The target was a carrier domain-containing protein from Streptomyces, with this sequence: MTTPDPELLAVVRRHLPELTEDTEITEDSPLAELGLDSMRAVDVLFDIEDTFGVSLPDAALRPDTFNSLGGLRAALEQARVSA

The starting binder was a nanobody of 126 residues: QVQLQESGGGLVMTGGSLRLSCAVSGRTSGLVIVAWFRQAPGKEREFVSGMSLLMDETYSADSVKDRFTISRDKTKNTVYLQMNSLKPEDTAVYYCAAQDVRRPGDYRKAESYDYWGQGTQVTVSS

Folding the sequences together gives this model.
């Protein structure tokens, strides 16, 4: 799982409007340095739940989850398995 | 069912320091911001300092940003307010408050906070 999920990547990109198409985002890219702040993180949360039809558990709502695409993907995968 | 319990208030001389603690218990996941507000007699509750639990960001009112530092101990679910260089105008009841991620709002506005502690008195004497 080295390549980011394109659908998850698209969710994150639409909440980081300062990025260009040329900006590479990897699983480990620090999203805070790319412009993710707390309010945008809440928007990403709701967009993920709407886009993927899941409800993230409250335990996943922490900095480890929002630091990177990898954190978001792990939380999403856990929500899918637990559903 | 989030409970907030402040401690560390008291009487201190001008120029002194205090550290306030806010213990967060109960269902502590799903909080987006923990913040300190204060209310002096005859005044409205005002924002002092806060931190995001989602992005490790901190915020402080301009009047305290050089003197007060907010931090947290993740292992104890405790948020601290270190208050240095205290002045008589810092005298107030200090409240800890928390905002639910599902009801986000302006971190500077008391109305945006869903959970509140009972407050701890800080008195700065001349």
């Amino acid at each position: 799982m080295t390549t980011p999920d394109p659908e998850l990547l698209a969710v994150v990109r639409r909440h980081l409007p300062e990025l260009t198409e040329d900006t590479e985002i990897t699983e480990d890219s620090p999203l805070a340095e790319l412009g993710l702040d707390s309010m945008r993180a809440v928007d990403v949360l709701f967009d993920i739940e709407d886009t993927f039809g899941v409800s993230l558990p409250d335990a996943a709502l922490r900095p480890d989850t929002f630091n990177s695409l990898g954190g978001l993907r792990a939380a999403l995968e856990q929500a899918r398995v637990s559903a | 069912q989030v409970q907030l319990q402040e401690s560390g208030g008291g009487l201190v001389m001008t120029g002194g320091s205090l550290r306030l603690s806010c213990a967060v218990s109960g269902r502590t996941s799903g909080l987006v911001i923990v913040a300190w507000f204060r209310q002096a007699p005859g005044k409205e509750r005002e924002f002092v300092s806060g931190m995001s639990l989602l992005m490790d960001e901190t915020y402080s009112a301009d009047s305290v940003k050089d003197r007060f530092t907010i931090s947290r101990d993740k292992t104890k679910n405790t948020v601290y307010l270190q208050m240095n260089s205290l002045k008589p105008e810092d005298t107030a009841v200090y409240y800890c408050a928390a905002q639910d991620v599902r009801r986000p709002g302006d971190y500077r506005k008391a109305e945006s906070y869903d959970y509140w502690g009972q407050g701890t008195q800080v008195t700065v004497s001349s």

The site combined hydrophobic target residues, including Ala41, Val42, Leu61 and Phe66, with polar ones such as Asp37, Ser38 and Asp58. The binder met it with all three of its complementarity-determining regions (CDRs), numbered here sequentially along the chain. CDR2 lay over the surface around the target's Ser38 and Phe66, CDR1 reached its Asp58, and CDR3 touched its Val42 and Glu49. All structures and effects on binding were computed, with none measured. Each design added mutations to the running best binder, initially the starting sequence.

Relative to the running best, a design changing leucine 54 to isoleucine, methionine 55 to leucine and lysine 109 to leucine was predicted to bind worse. In CDR2, Leu54 had rested on the target's Leu61 and Phe66, while Met55 had spread across Ala32, Leu36, Asp37, Ser38, Ala41 and Phe66. Lys109, in CDR3, had made no lasting contact. The variant could not be placed reliably. A branched leucine may lack methionine's flexible reach, but the three effects could not be separated.

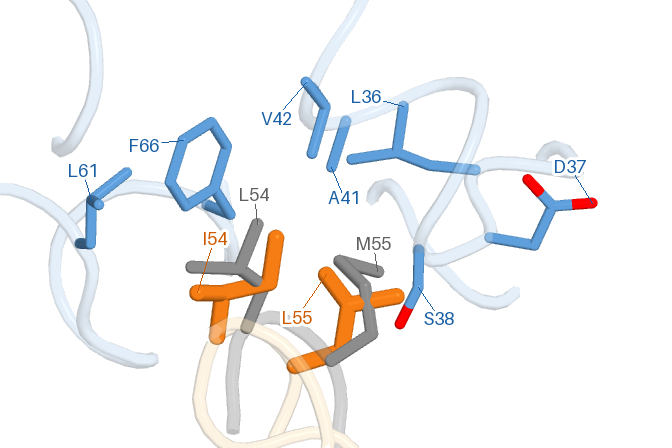
Methionine 55 to leucine and leucine 54 to isoleucine near the target's Ser38, Leu61 and Phe66, with old side chains gray, new ones orange and target residues blue. Only one of the repeated predictions is pictured each time, with dashes for its possible hydrogen bonds; the text goes by what most predictions agree on, which may be fewer bonds.

With leucine 54 to lysine and aspartate 56 to arginine, predicted binding worsened sharply, and no dependable complex emerged. Asp56 of CDR2 had lain against the target's Pro63. Both mutations introduced positive charge, and a lysine between the target's Leu61 and Phe66 would probably shed water without gaining a charged partner.

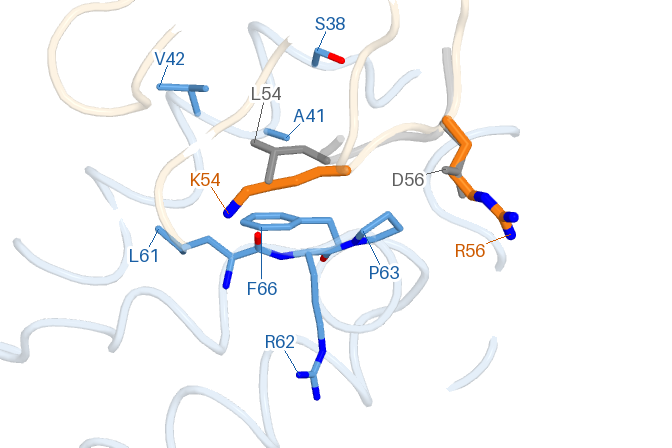
Leucine 54 to lysine and aspartate 56 to arginine, overlaid on the earlier pose beside the target's Leu61, Pro63 and Phe66.

Given leucine 53 to isoleucine, leucine 54 to phenylalanine and glutamate 57 to aspartate, the binder was expected to bind far worse. Within CDR2, Leu53 had grazed the target's Arg62 and Pro63, and Glu57 had packed against Asp37 and hydrogen-bonded to Ser38. The new arrangement was uncertain. Although each mutation kept the general chemistry, the ring at 54 may have been too bulky, or the aspartate too short.

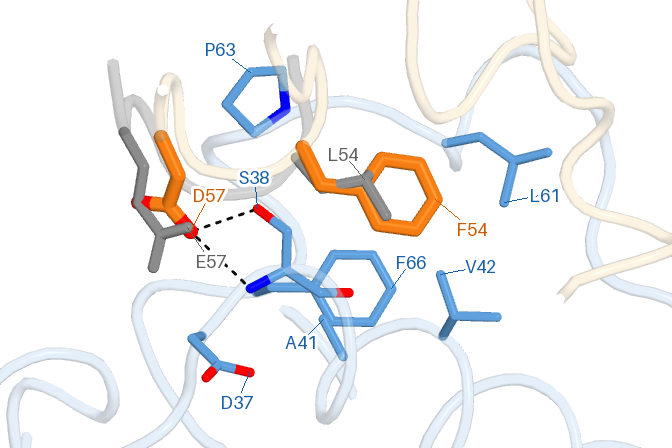
Leucine 54 to phenylalanine and glutamate 57 to aspartate near the target's Asp37, Ser38 and Phe66.

For the modelled complex, arginine 27 to isoleucine with arginine 102 to histidine was a strongly affinity-reducing change. Arg27 of CDR1 had formed a salt bridge with the target's Asp58. Arg102 of CDR3 had formed another with Glu49 and hydrogen-bonded to the backbone of the target's Leu56. Neither replacement offers arginine's reach or charge, which may explain why the binder found no clear position.

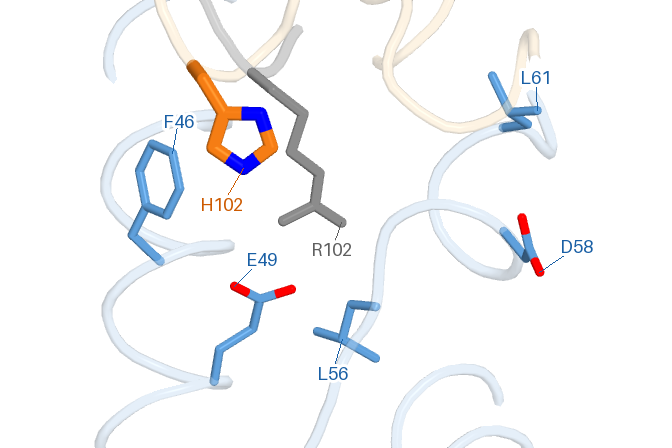
Arginine 102 to histidine near the target's Glu49 and Leu56.

Against the running best, the design with isoleucine 33 to leucine and leucine 54 to isoleucine won on predicted affinity. Position 33, in CDR1, went from no steady contact to brushing the target's Ser38, and Ile54 kept the packing on Leu61 and Phe66. The binder's Glu57 and Tyr59 lost their original hydrogen bonds to Ser38, so the contacts did not readily explain the gain. Isoleucine 54 was evidently acceptable here, which cast suspicion on its companions in the first design. Both mutations were carried forward.

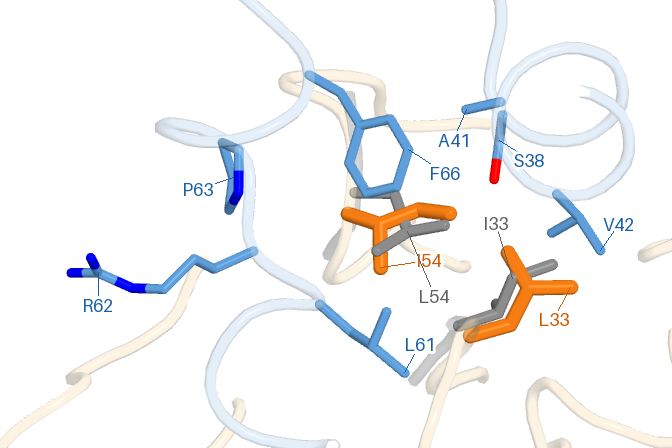
Leucine 54 to isoleucine and isoleucine 33 to leucine near the target's Ser38, Leu61 and Phe66.

Glycine 30 to isoleucine and methionine 55 to isoleucine were examined next. Computed binding was greatly diminished, with no trustworthy pose. Gly30 of CDR1 had skimmed the target's Asp58 and Leu61, where a large side chain might not fit. At 55, a shorter, branched residue probably could not reproduce methionine's broad contact.

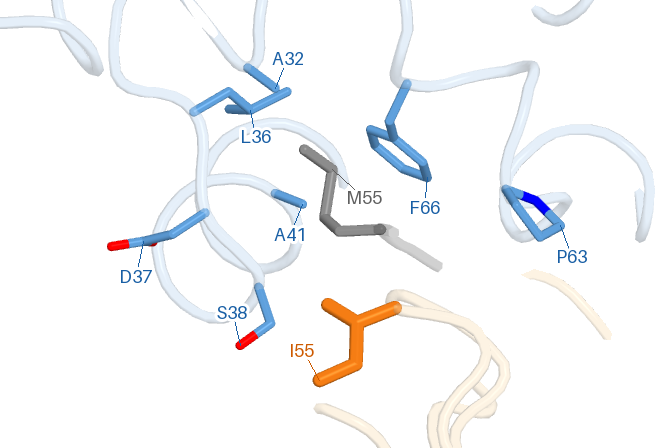
Methionine 55 to isoleucine near the target's Ala32, Leu36 and Phe66.

Relative to the running best, arginine 27 to lysine with glycine 105 to arginine was predicted to bind much worse. The binder's placement became unreliable. Lysine kept the charge that had paired with the target's Asp58, but not arginine's hydrogen-bonding geometry. Gly105 of CDR3 had just reached the target's Met39, and a long, charged side chain may have crowded that spot.

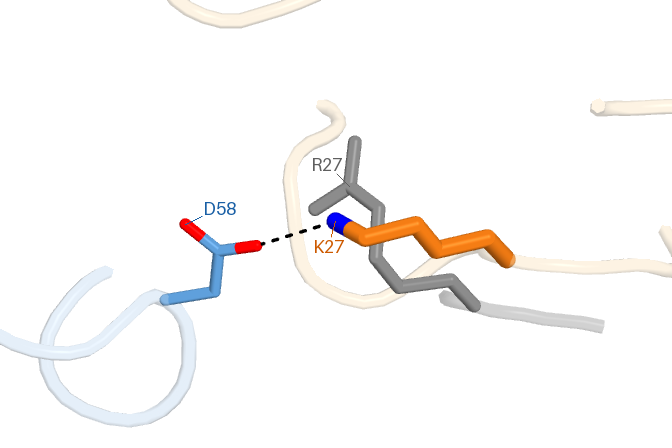
Arginine 27 to lysine beside the target's Asp58.

With serine 52 to aspartate and methionine 55 to phenylalanine, modelled binding fell steeply, and the complex was poorly defined. Ser52 of CDR2 had hydrogen-bonded to the target's Ser38. Aspartate would bring negative charge near the target's Asp37, while a rigid ring at 55 might not follow the surface as methionine had.

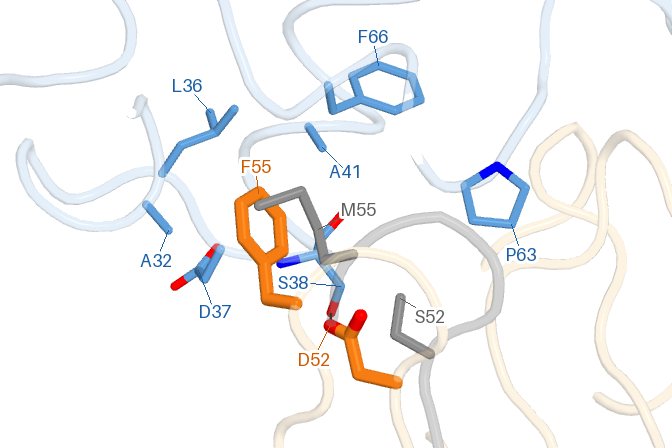
Methionine 55 to phenylalanine and serine 52 to aspartate near the target's Asp37, Ser38 and Phe66.

Given serine 52 to lysine and isoleucine 54 to tyrosine, the binder was expected to bind far worse. No convincing pose remained. Designs with either charge at 52 had now lost ground, suggesting that the contact with the target's Ser38 needed a small, neutral hydroxyl. Tyrosine, like phenylalanine, may also have overfilled the space beside the target's Leu61 and Phe66.

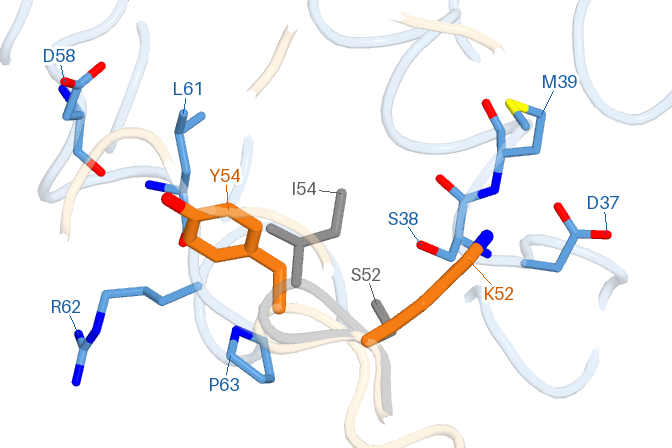
Isoleucine 54 to tyrosine and serine 52 to lysine, overlaid on the earlier pose near the target's Ser38, Leu61 and Pro63.

In the computed complex, glutamate 57 to leucine with proline 104 to alanine was an affinity-enhancing change. Leu57 still packed against the target's Asp37, though it gave up a hydrogen bond to the Ser38 backbone. In CDR3, Ala104 kept proline's contact with the target's Val42 but not with Phe46. Elsewhere, the binder's Ser29 gained a hydrogen bond to Asp58, its Val32 settled on Val42 and its Ile54 reached Arg62, while its Met55 left Ser38. Removing a negative charge beside Asp37 plausibly eased repulsion, although the alanine may have contributed. This design became the running best.

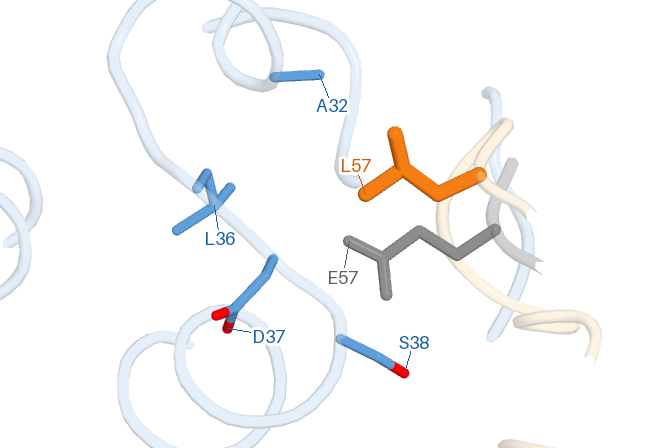
Glutamate 57 to leucine beside the target's Asp37 and Ser38.

Against the running best, serine 29 to threonine, glycine 30 to isoleucine and isoleucine 54 to valine together lost heavily on predicted affinity. Their contacts could not be assigned with confidence. Ser29 had bonded to the target's Asp58, and Ile54 had packed against Ala41, Leu61, Arg62 and Phe66. Valine may have underfilled that patch, or the added bulk in CDR1 may have obstructed the approach.

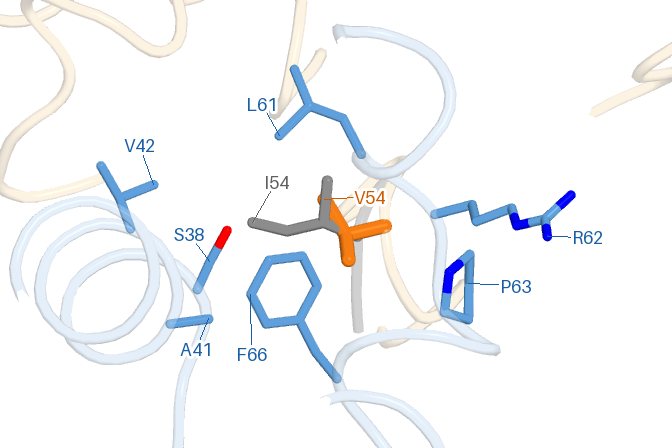
Isoleucine 54 to valine, overlaid on the earlier pose among the target's Ala41, Leu61, Arg62 and Phe66.

The next design combined tyrosine 59 to glutamate with glycine 105 to methionine. Predicted binding was severely diminished, and the pose became doubtful. Tyr59 of CDR2 had hydrogen-bonded to the backbone of the target's Ser38. Glutamate is shorter and would restore negative charge near Asp37, while methionine again added bulk beside the target's Met39.

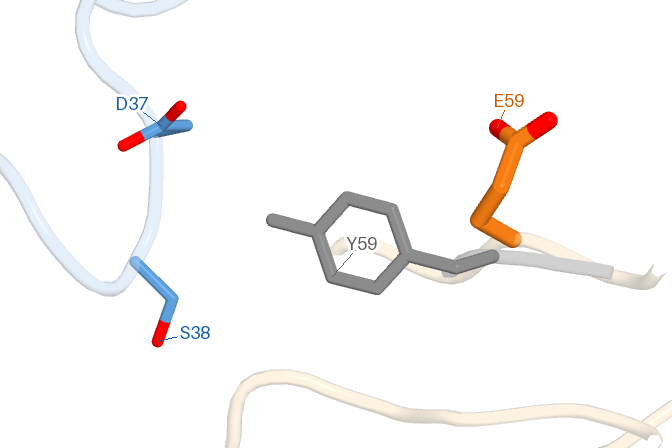
Tyrosine 59 to glutamate, overlaid on the earlier pose beside the target's Asp37 and Ser38.

Relative to the running best, serine 29 to proline, leucine 33 to serine and glycine 105 to glutamine were together predicted to bind far worse. Pro29 still touched the target's Asp58 but made no hydrogen bond. Ser33 lost the light contact with Ser38, and Gln105 merely grazed Met39, as glycine had. The binder's Val32 also came off the target's Val42, suggesting that proline or the smaller residue at 33 had reshaped CDR1.

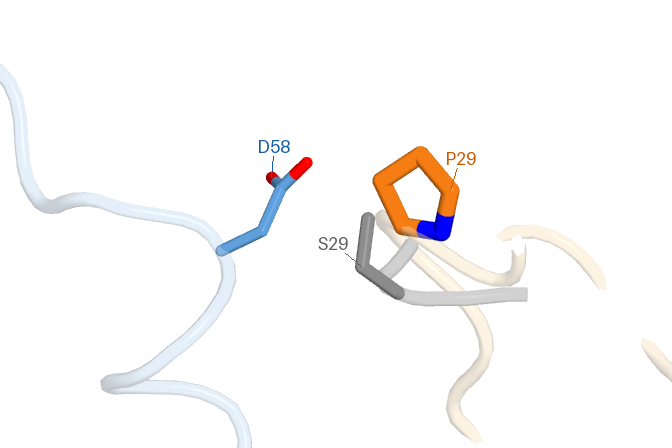
Serine 29 to proline beside the target's Asp58.

With serine 29 to glycine, glycine 30 to serine and aspartate 114 to alanine, predicted binding improved. Gly29 gave up the hydrogen bond and packing with the target's Asp58, and both it and Ser30 only brushed Asp58 and Leu61. Position 114, in CDR3, had no steady contact before or after. The contacts therefore offered no explanation, though a more relaxed loop or less negative charge facing an acidic target might have helped. All three mutations were kept.

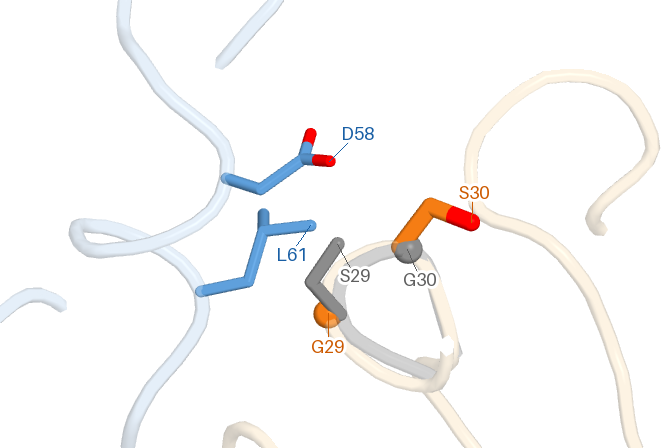
Serine 29 to glycine and glycine 30 to serine near the target's Asp58 and Leu61.

Given isoleucine 54 to threonine and aspartate 56 to tyrosine, the binder was expected to bind much worse. It could no longer be positioned with confidence. Threonine retains isoleucine's branching but would put a hydroxyl against the target's Leu61 and Phe66. Tyrosine, like arginine before it, may have been too large beside the target's Pro63.

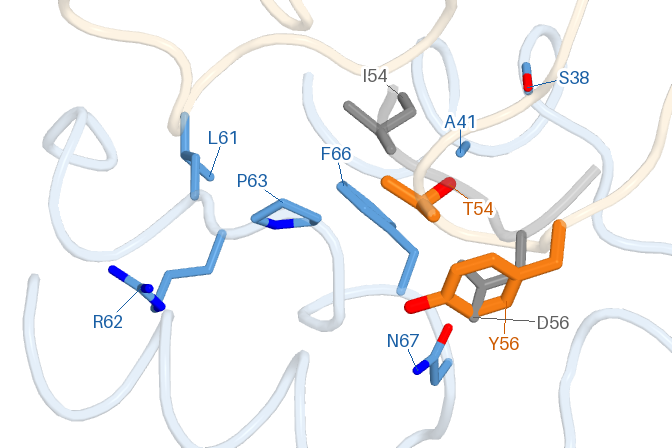
Isoleucine 54 to threonine and aspartate 56 to tyrosine near the target's Leu61, Pro63 and Phe66.

For the modelled complex, leucine 53 to glutamine with isoleucine 54 to threonine was a strongly affinity-reducing change, leaving no reliable pose. Leu53 had lightly touched the target's Leu61, Arg62 and Pro63, so two adjacent hydrophobic contacts turned polar. A second large loss involving threonine 54 supported a need for nonpolar packing there, without proving it.

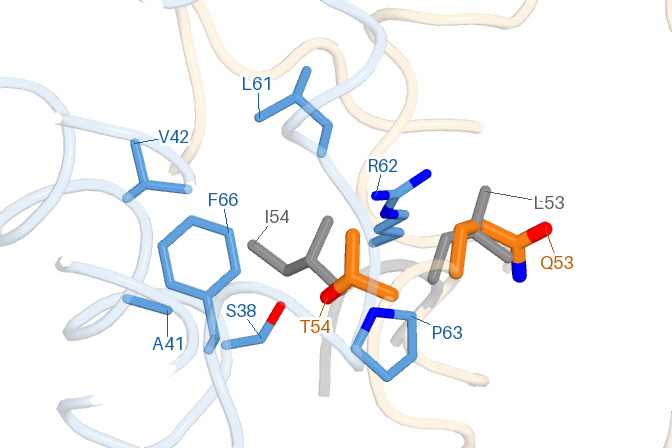
Isoleucine 54 to threonine and leucine 53 to glutamine, overlaid on the earlier pose near the target's Leu61, Arg62 and Phe66.

Against the running best, leucine 53 to isoleucine, tyrosine 59 to lysine and aspartate 106 to tryptophan lost by a wide margin on computed affinity. The resulting geometry was uncertain. Tyr59 had both packed against the target's Ser38 and bonded to its backbone, a dual role that lysine probably could not fill. Asp106 of CDR3 had only skimmed the target's Met39, and tryptophan may have crowded it.

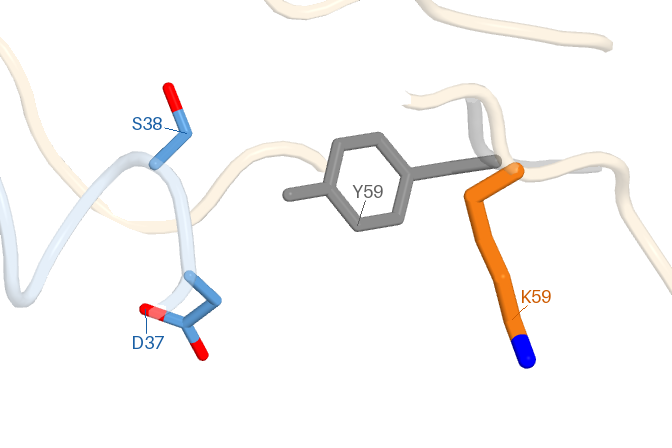
Tyrosine 59 to lysine, overlaid on the earlier pose beside the target's Asp37 and Ser38.

Serine 30 to glutamine, leucine 53 to threonine and methionine 55 to isoleucine were then examined. Predicted binding was greatly diminished. Gln30 packed against the target's Asp58, Thr53 kept leucine's faint contacts, and the binder's Val32 gained a backbone hydrogen bond to Ser38. However, Ile55 held the target's Ala32 and Leu36 and picked up Ser38 while losing Ala41 and Phe66, and the binder's Ile54 left Arg62. The added contacts apparently did not make up for the lost hydrophobic packing.

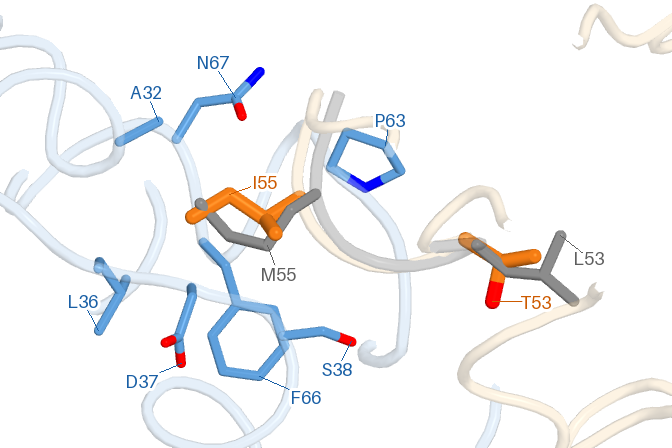
Methionine 55 to isoleucine and leucine 53 to threonine near the target's Ala32, Leu36, Pro63 and Phe66.

The best design overall carried Gly29, Ser30, Leu33, Ile54, Leu57, Ala104 and Ala114. It had a confidently modelled interface and was predicted to bind far better than the start. Its sequence was: QVQLQESGGGLVMTGGSLRLSCAVSGRTGSLVLVAWFRQAPGKEREFVSGMSLIMDLTYSADSVKDRFTISRDKTKNTVYLQMNSLKPEDTAVYYCAAQDVRRAGDYRKAESYAYWGQGTQVTVSS

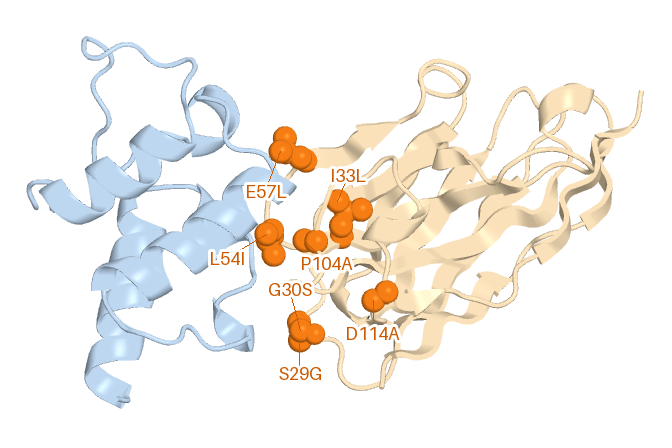
The whole final complex, with the target pale blue, the binder pale orange and side chains that differ from the start as orange spheres.

Because mutations always came in groups, preferences at single positions remained inferences. The predictions favored a hydrophobic core in CDR2: a medium-sized aliphatic residue at 54, here isoleucine, against the target's Ala41, Leu61, Arg62 and Phe66, and a flexible methionine at 55 spanning Ala32, Leu36, Ala41 and Phe66. Around that core, they favored the binder's Ser52 and Tyr59 hydrogen-bonding to Ser38, its compact Asp56 on Pro63, and its uncharged Leu57 beside Asp37. The binder's Val32, Val101 and Ala104 covered the target's Val42, with Val101 also reaching Phe46 and Leu61. The starting salt bridges were not among the main final contacts, although designs replacing those arginines fared badly.

The predictions disfavored aromatic, polar or smaller residues at binder position 54, branched or aromatic ones at 55, charge at 52 or 59, and added bulk at 30, 56 or 105. Above all, they favored closely fitted nonpolar side chains on the target's hydrophobic patch, with neutral hydrogen-bonding groups at its Ser38.